The target is a four helix bundle protein from Algoriphagus.

Target sequence: MKEQLKLRCKVFALSVIEMTEGLARKNATFPICNQIIRSSTSIGANYRAALRARSKAEFLSKLGIVEEEADETLYWLELIKDSGLGEASVIDPIWKECNELLSIFIATIKTSKENQKSSRNPINKSNT

Starting nanobody, numbered sequentially along the chain: DVQLQASGGGSVQAGGSLRLSCVASQNINDFVYLGWYRQVPGSQRERVALIDKDTAIYAGSVEGRFTISRDNAKNSIYLQMNNLKPEDSAVYYCRALGRGSYWGQGTQVTVSS

This is the structural model for those sequences.
């Protein structure tokens, strides 16, 4: 549900913040931390904005940003692991969670676009 | 400085139930999130359940069978595991998150078919 996904995105961002505290202190660490903190925290922030959208178009636009930020976060995680700045045992679970979130958002966007293409059937609101 | 003591694991037949407990050394209200994770040898640790004040999230594989709860007076969180399956066999870890991240030592759950 929407509240559960909001919580999940926030917990994900907190895990990234925690991870950055344990990275090797090298020249590349600071620029990469800036990038991943921005991208990972933007996932939840833009998802919240999407839930407050006043139109389907605004909703899809905000979800598009969420998808991009999740994919970008995956890239930063891969760089952190492959460069040796972070340990695989720490990075891999974070990468897996980010990838699951990305998959959820891709599916949500696809479903939302498919519903937008479907004719809008008038729903009879009378109940018996 | 924060210690989490997990207990309640054991061996059970498929379809059975277990309740895991985790006692914190400090007031659990000081943390934003509390949860349970599990790890099978050779695999990475995965989130099973996590709770804040009013919302719980579950892994899809355990939804409807597992329930996370908290008892602030006892500084404890629990994981009620019903209808256990062999694929639920793992070491289960409790976690506190928010102002840092803290892990319990784990408790083994073994489900035989």
């Amino acid at each position: 549900m929407k509240e559960q996904l909001k919580l999940r995105c926030k917990v994900f961002a907190l895990s990234v913040i925690e991870m950055t505290e344990g990275l090797a202190r090298k020249n590349a660490t600071f620029p990469i931390c800036n990038q991943i903190i921005r991208s990972s925290t933007s996932i939840g922030a833009n998802y919240r904005a999407a839930l407050r959208a006043r139109s389907k178009a605004e909703f899809l636009s905000k979800l598009g940003i969420v998808e991009e930020e999740a994919d970008e976060t995956l890239y930063w995680l891969e760089l952190i692991k492959d460069s040796g700045l972070g340990e695989a045992s720490v990075i891999d679970p974070i990468w897996k969670e980010c990838n699951e979130l990305l998959s959820i958002f891709i599916a949500t966007i696809k479903t939302s676009k498919e519903n937008q293409k479907s004719s809008r059937n008038p729903i009879n609101k009378s109940n018996t | 400085d924060v210690q989490l003591q997990a207990s309640g694991g054991g061996s059970v037949q498929a379809g059975g139930s277990l309740r895991l407990s985790c006692v914190a050394s400090q007031n659990i209200n000081d943390f934003v999130y509390l949860g349970w994770y599990r790890q099978v040898p050779g695999s990475q640790r995965e989130r099973v359940a996590l709770i804040d004040k009013d919302t719980a999230i579950y892994a899809g594989s355990v939804e409807g069978r597992f329930t996370i709860s908290r008892d602030n007076a006892k500084n404890s969180i629990y994981l009620q595991m019903n209808n256990l399956k062999p694929e639920d066999s793992a070491v289960y870890y409790c976690r506190a998150l928010g102002r840092g991240s803290y892990w319990g030592q784990g408790t083994q759950v073994t489900v035989s078919s």

All structures and binding outcomes described here are computed predictions, not measurements.

In the nanobody, Y33 of CDR1 packs against the target's L7, K10, V11 and L14, while I57 of CDR2 lies against the target's Q4, L7 and R8. What happens with the edits Y33->F and I57->A?

Result: Predicted affinity falls, and the starting design remains the running best. The variant has no reliable pose, so its contacts are unknown. Phenylalanine drops a hydroxyl and alanine gives up most of a hydrophobic side chain; either loss could be responsible.

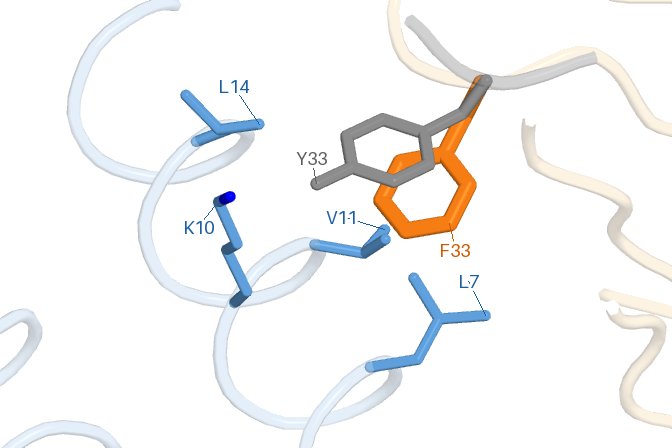
Y33->F, superimposed on the earlier pose beside target L7, K10, V11 and L14, with the old side chain gray, the new one orange and target residues blue. In every panel, a dashed line is a polar contact in that particular model; only those that persist from model to model count as bonds in the text.

Binder L97, in CDR3, only grazes the target's E18. How does L97->Y fare together with Y33->E, which replaces the ring lying on target L7, K10, V11 and L14?

Result: The pair is disfavored by the calculation, and no dependable binding mode emerges. Glutamate might in principle pair with K10, but it probably pays for bringing a charge against leucine and valine. The part played by Y97 is unclear.

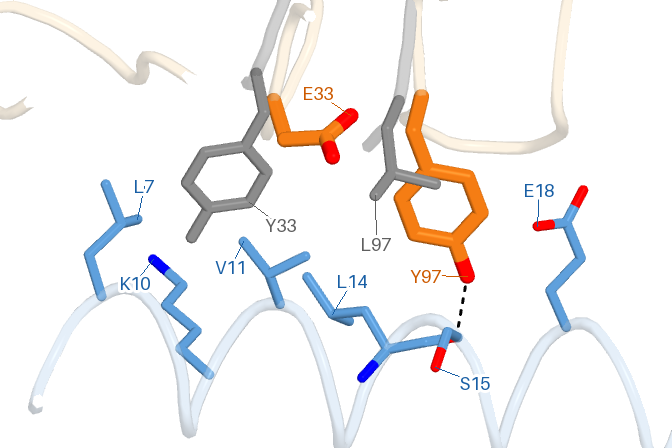
Y33->E and L97->Y with target L7, K10, V11, L14, S15 and E18.

Binder Y33 and I57 both touch the target's L7. What follows when they are enlarged through Y33->W and I57->Y?

Result: The modelled interaction gets weaker, and the nanobody cannot be placed with confidence. Bigger rings offer more surface, but may crowd each other or the target helix around L7.

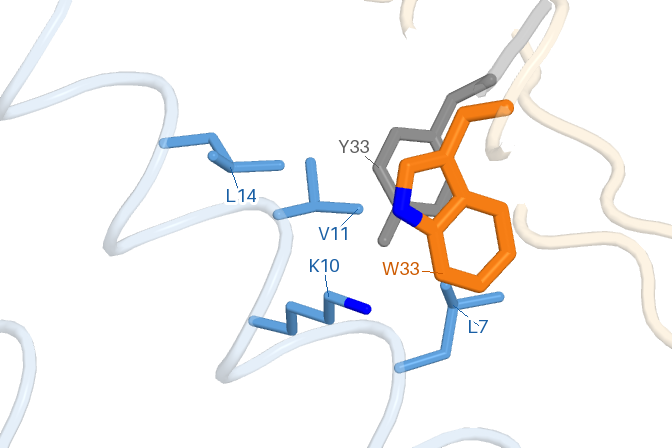
Y33->W with target L7, K10, V11 and L14.

In CDR2, binder T55 rests on the target's Q4 and L7, which I57 also touches along with R8. What is the effect of T55->S with I57->Y?

Result: This variant is predicted to destabilize the complex, leaving its geometry uncertain. Serine lacks threonine's methyl group, which may matter beside L7. The tyrosine, shared with the previous variant, may also fit poorly where a compact branched chain sat.

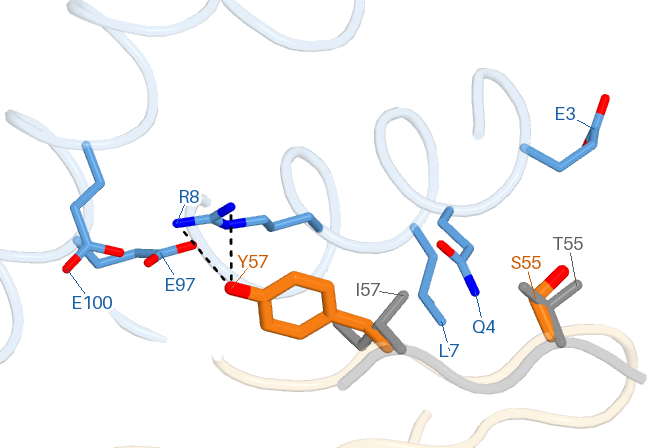
I57->Y and T55->S with target E3, Q4, L7, R8, E97 and E100.

The edits T55->L and I57->V put aliphatic side chains at the same binder positions over target Q4 and L7. How does the complex respond?

Result: Predicted affinity drops, with no trustworthy pose to inspect. Hydrophobic character alone is evidently not enough. Leucine is longer than threonine and branches farther from the backbone, while valine is shorter than isoleucine, so shape may be the problem at either site.

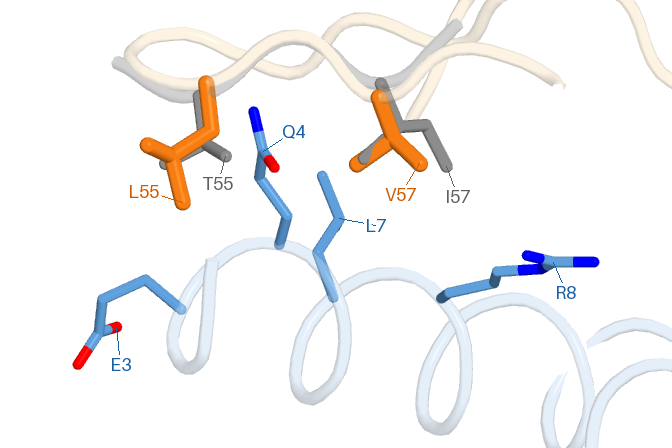
I57->V and T55->L with target E3, Q4, L7 and R8.

Binder R95, in CDR3, forms a salt bridge with the target's E18. What does R95->N do alongside I57->V, which trims the side chain on target Q4, L7 and R8?

Result: The combination is computed to be unfavorable and yields no settled arrangement. Asparagine removes a positive charge near E18, and valine may cover L7 less well. Their effects cannot be separated.

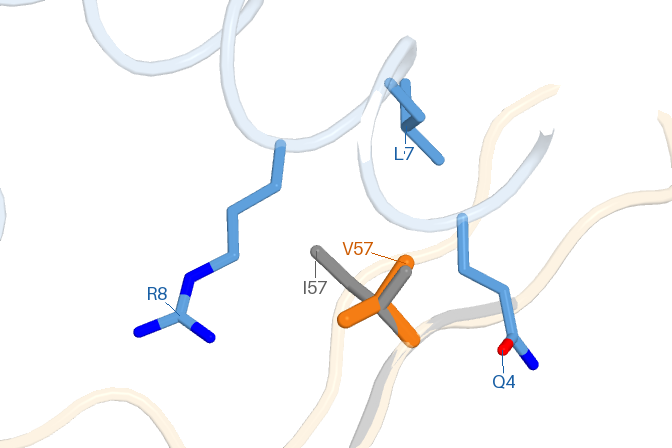
I57->V, superimposed on the earlier pose, with target Q4, L7 and R8.

Binder L50, in CDR2, packs against the target's V11, and binder S101, in CDR3, hydrogen-bonds to the target's E18. What comes of L50->I and S101->A?

Result: Predicted affinity is essentially unchanged, and the starting design stays the running best. I50 only brushes L7 and V11, and A101 makes slight contact with E18 without the hydrogen bond. Isoleucine keeps leucine's size and nonpolar character, which may explain its tolerance. The serine hydroxyl appears dispensable in this setting.

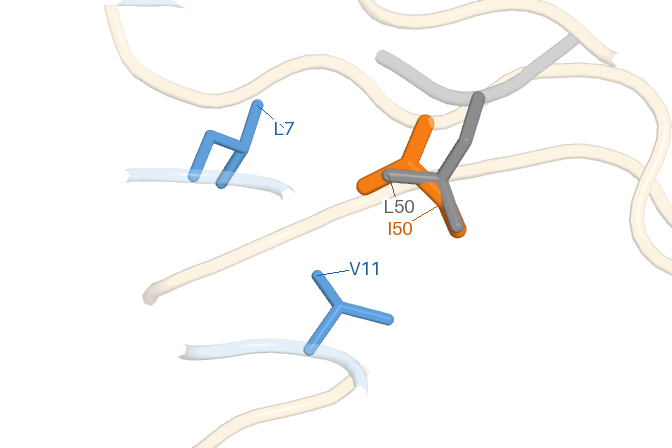
L50->I with target L7 and V11.

Binder Y33 and L50 share a contact with the target's V11. What if L50->I is paired with Y33->Q?

Result: The modelled interaction weakens, and the variant finds no convincing position. Because L50->I is tolerated in the preceding variant, glutamine is the likelier cause. Its flexible, polar chain may cover the nonpolar patch less well than a flat ring.

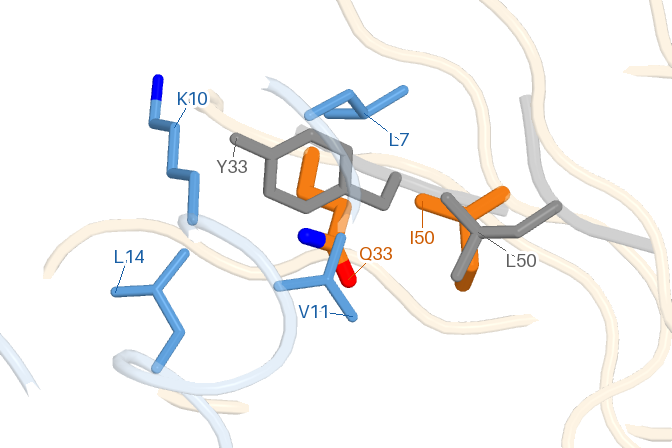
Y33->Q and L50->I with target L7, K10, V11 and L14.

At those same binder positions beside target V11, Y33->E removes a ring and L50->F adds one. How is this exchange judged?

Result: The calculation disfavors it and leaves the binding mode unresolved. Both variants carrying E33 do worse, consistent with a charge being unwelcome on this patch. Phenylalanine may also be too bulky at position 50.

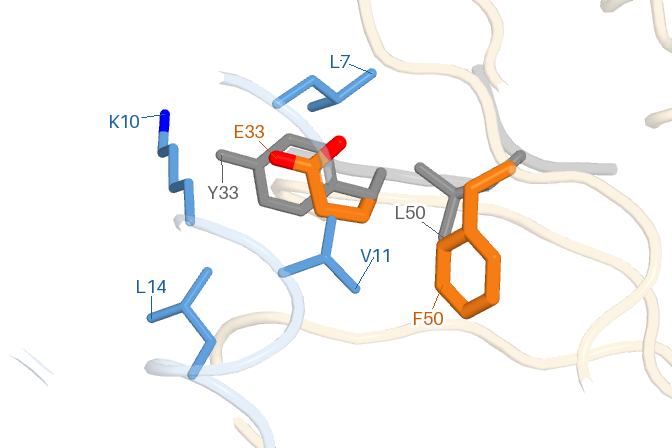
Y33->E and L50->F with target L7, K10, V11 and L14.

Binder D52, in CDR2, leans on the target's L7, and S101 hydrogen-bonds to the target's E18. What happens with D52->G and S101->D?

Result: The edits are predicted to destabilize the complex, and no firm pose is found. Glycine removes the side chain that met L7 and may loosen the loop. Aspartate at position 101 would probably repel E18.

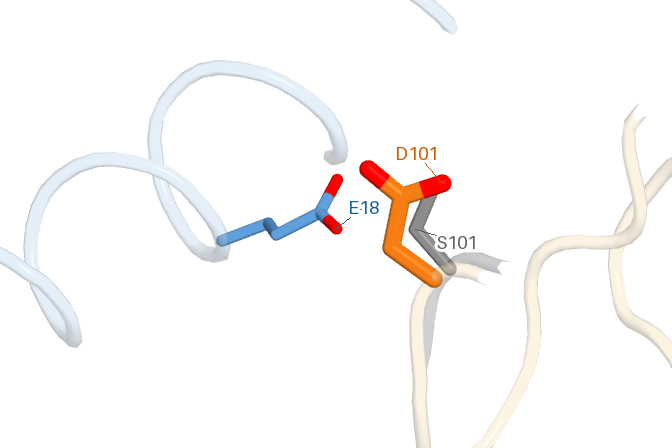
S101->D, superimposed on the earlier pose, with target E18.

Binder T55 touches the target's Q4 and L7, whereas G100 in CDR3 has no persistent target contact. What is the outcome of T55->V with G100->R?

Result: Predicted affinity rises, and this variant becomes the running best. V55 keeps Q4 and L7 and also packs against the target's E3, while binder Y33 loses its packing on L7 and L14. Valine preserves threonine's branched shape but swaps the hydroxyl for a methyl, which plausibly suits L7. R100 makes no lasting contact either, though it could act through loop shape or charge, so neither edit earns sole credit.

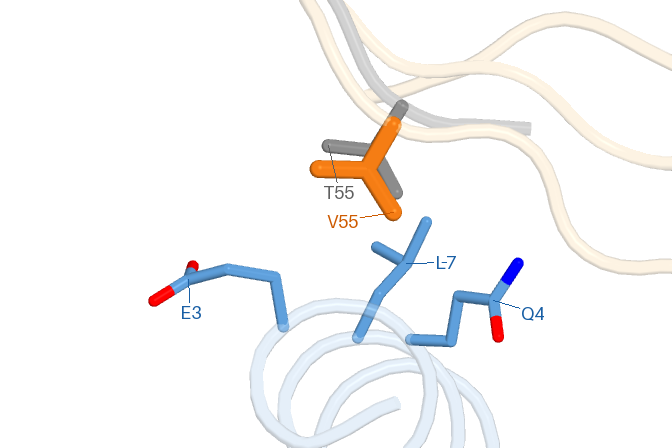
T55->V with target E3, Q4 and L7.

In the new running best, A56 of CDR2 just skims the target's Q4, and I57 still lies on Q4, L7 and R8. How do A56->H and I57->H fare?

Result: The modelled interaction gets much weaker, with no credible pose, so neither edit is kept. Adjacent polar rings may crowd the loop and replace isoleucine's close packing poorly. Every variant that changes I57 has done worse, though always with a second edit present.

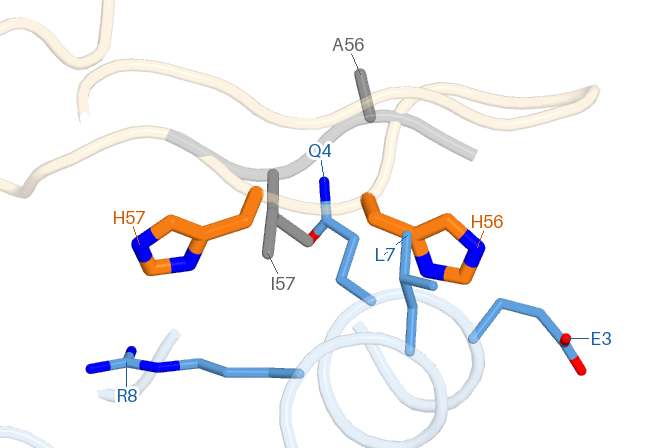
I57->H and A56->H, superimposed on the earlier pose, with target E3, Q4, L7 and R8.

Binder D52 touches the target's L7, and binder L97 now packs against the target's L14. What do D52->E and L97->K bring?

Result: The pair is favored by the calculation and joins V55 and R100 in the running best. E52 retains L7 and gains a salt bridge with the target's K10, probably because its extra methylene gives the carboxylate enough reach. K97 gives up L14 and only just reaches E18. The salt bridge is the most visible explanation, although its effect is not isolated.

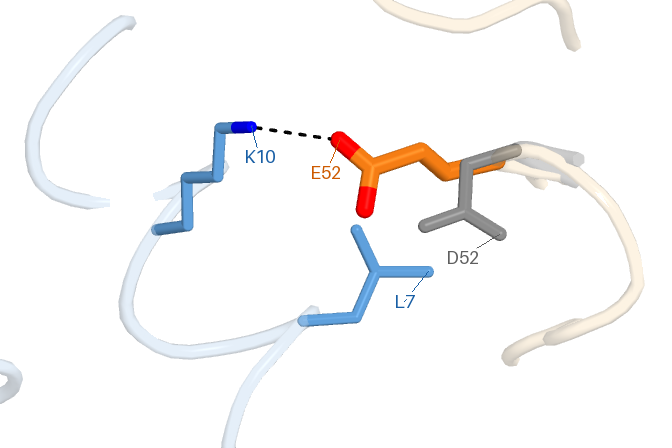
D52->E with target L7 and K10.

At this stage binder Y33 packs only against the target's V11, and R95 keeps its salt bridge with the target's E18. What follows from Y33->H and R95->K?

Result: The modelled interaction gets stronger, and both edits enter the running best. H33 keeps the V11 contact. K95 has no regular target partner, but binder S101 gains a backbone hydrogen bond to E18. A compact ring may suffice now that position 33 covers less of the helix, and the new bond may offset the lost salt bridge. The contacts do not fully explain the gain.

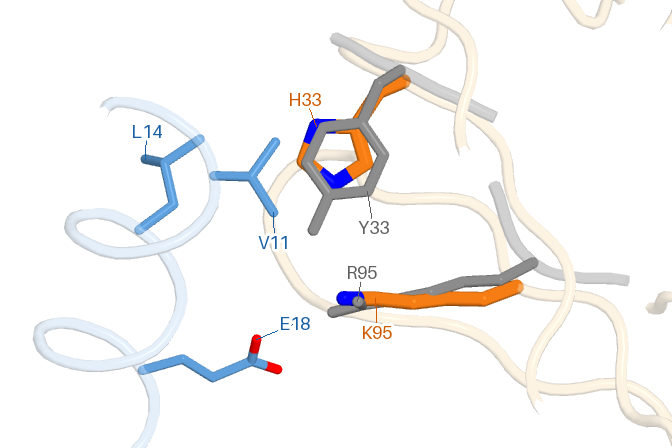
Y33->H and R95->K with target V11, L14 and E18.

Binder L50 now packs against the target's L7 and V11, while S101 hydrogen-bonds to the target's E18 through both side chain and backbone. What is the effect of L50->G with S101->T?

Result: Predicted affinity falls sharply, no reliable pose survives, and the running best is unchanged. Glycine probably leaves a hollow over L7 and V11. Threonine keeps a hydroxyl, but its added methyl could disturb the approach to E18.

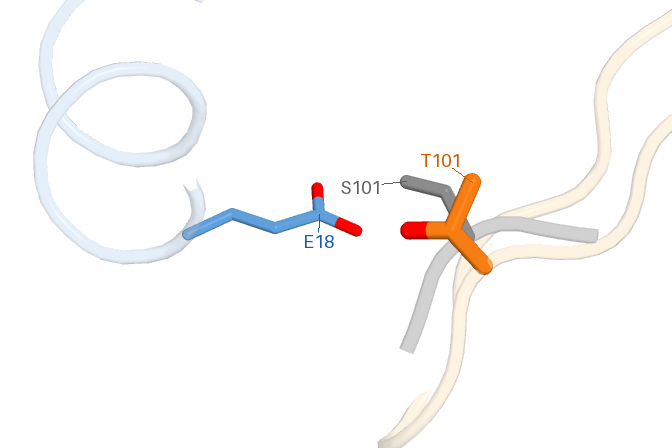
S101->T, superimposed on the earlier pose, with target E18.

The best design overall carries Y33->H, D52->E, T55->V, R95->K, L97->K and G100->R. Its predicted binding is far better than that of the start, with moderate confidence in the modelled interface.

Final sequence: DVQLQASGGGSVQAGGSLRLSCVASQNINDFVHLGWYRQVPGSQRERVALIEKDVAIYAGSVEGRFTISRDNAKNSIYLQMNNLKPEDSAVYYCKAKGRRSYWGQGTQVTVSS

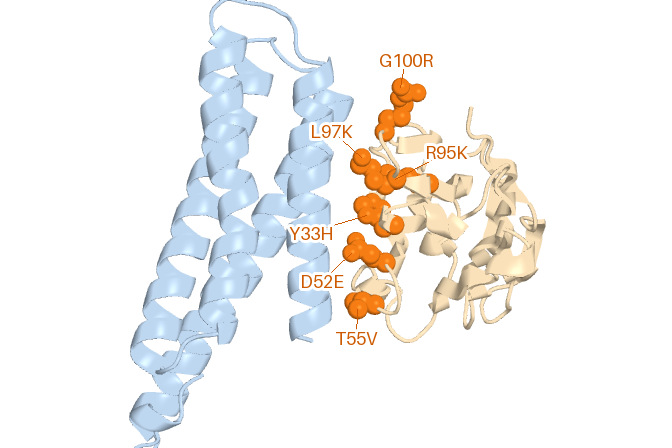
The whole final complex, with the target pale blue, the binder pale orange and side chains that differ from the start as orange spheres.

On this target, the predictions favor close, modestly sized packing along the helix bearing Q4, L7 and V11. Binder L50, V55 and I57 supply branched nonpolar side chains, and H33 sets a small ring on V11. Polar partners flank this patch: E52 reaches the target's K10, and S101 bonds to E18, although alanine is tolerated there in the starting design. In the framework, Q44 packs on the target's P93, and R47 forms a salt bridge with E97 despite lying near the like-charged R8.

The calculations disfavor variants that replace I57, put glycine at 50 or 52, place E, Q, F or W at 33, or bring aspartate or threonine to 101. Since all edits come in pairs, these preferences are inferences about each position rather than isolated effects.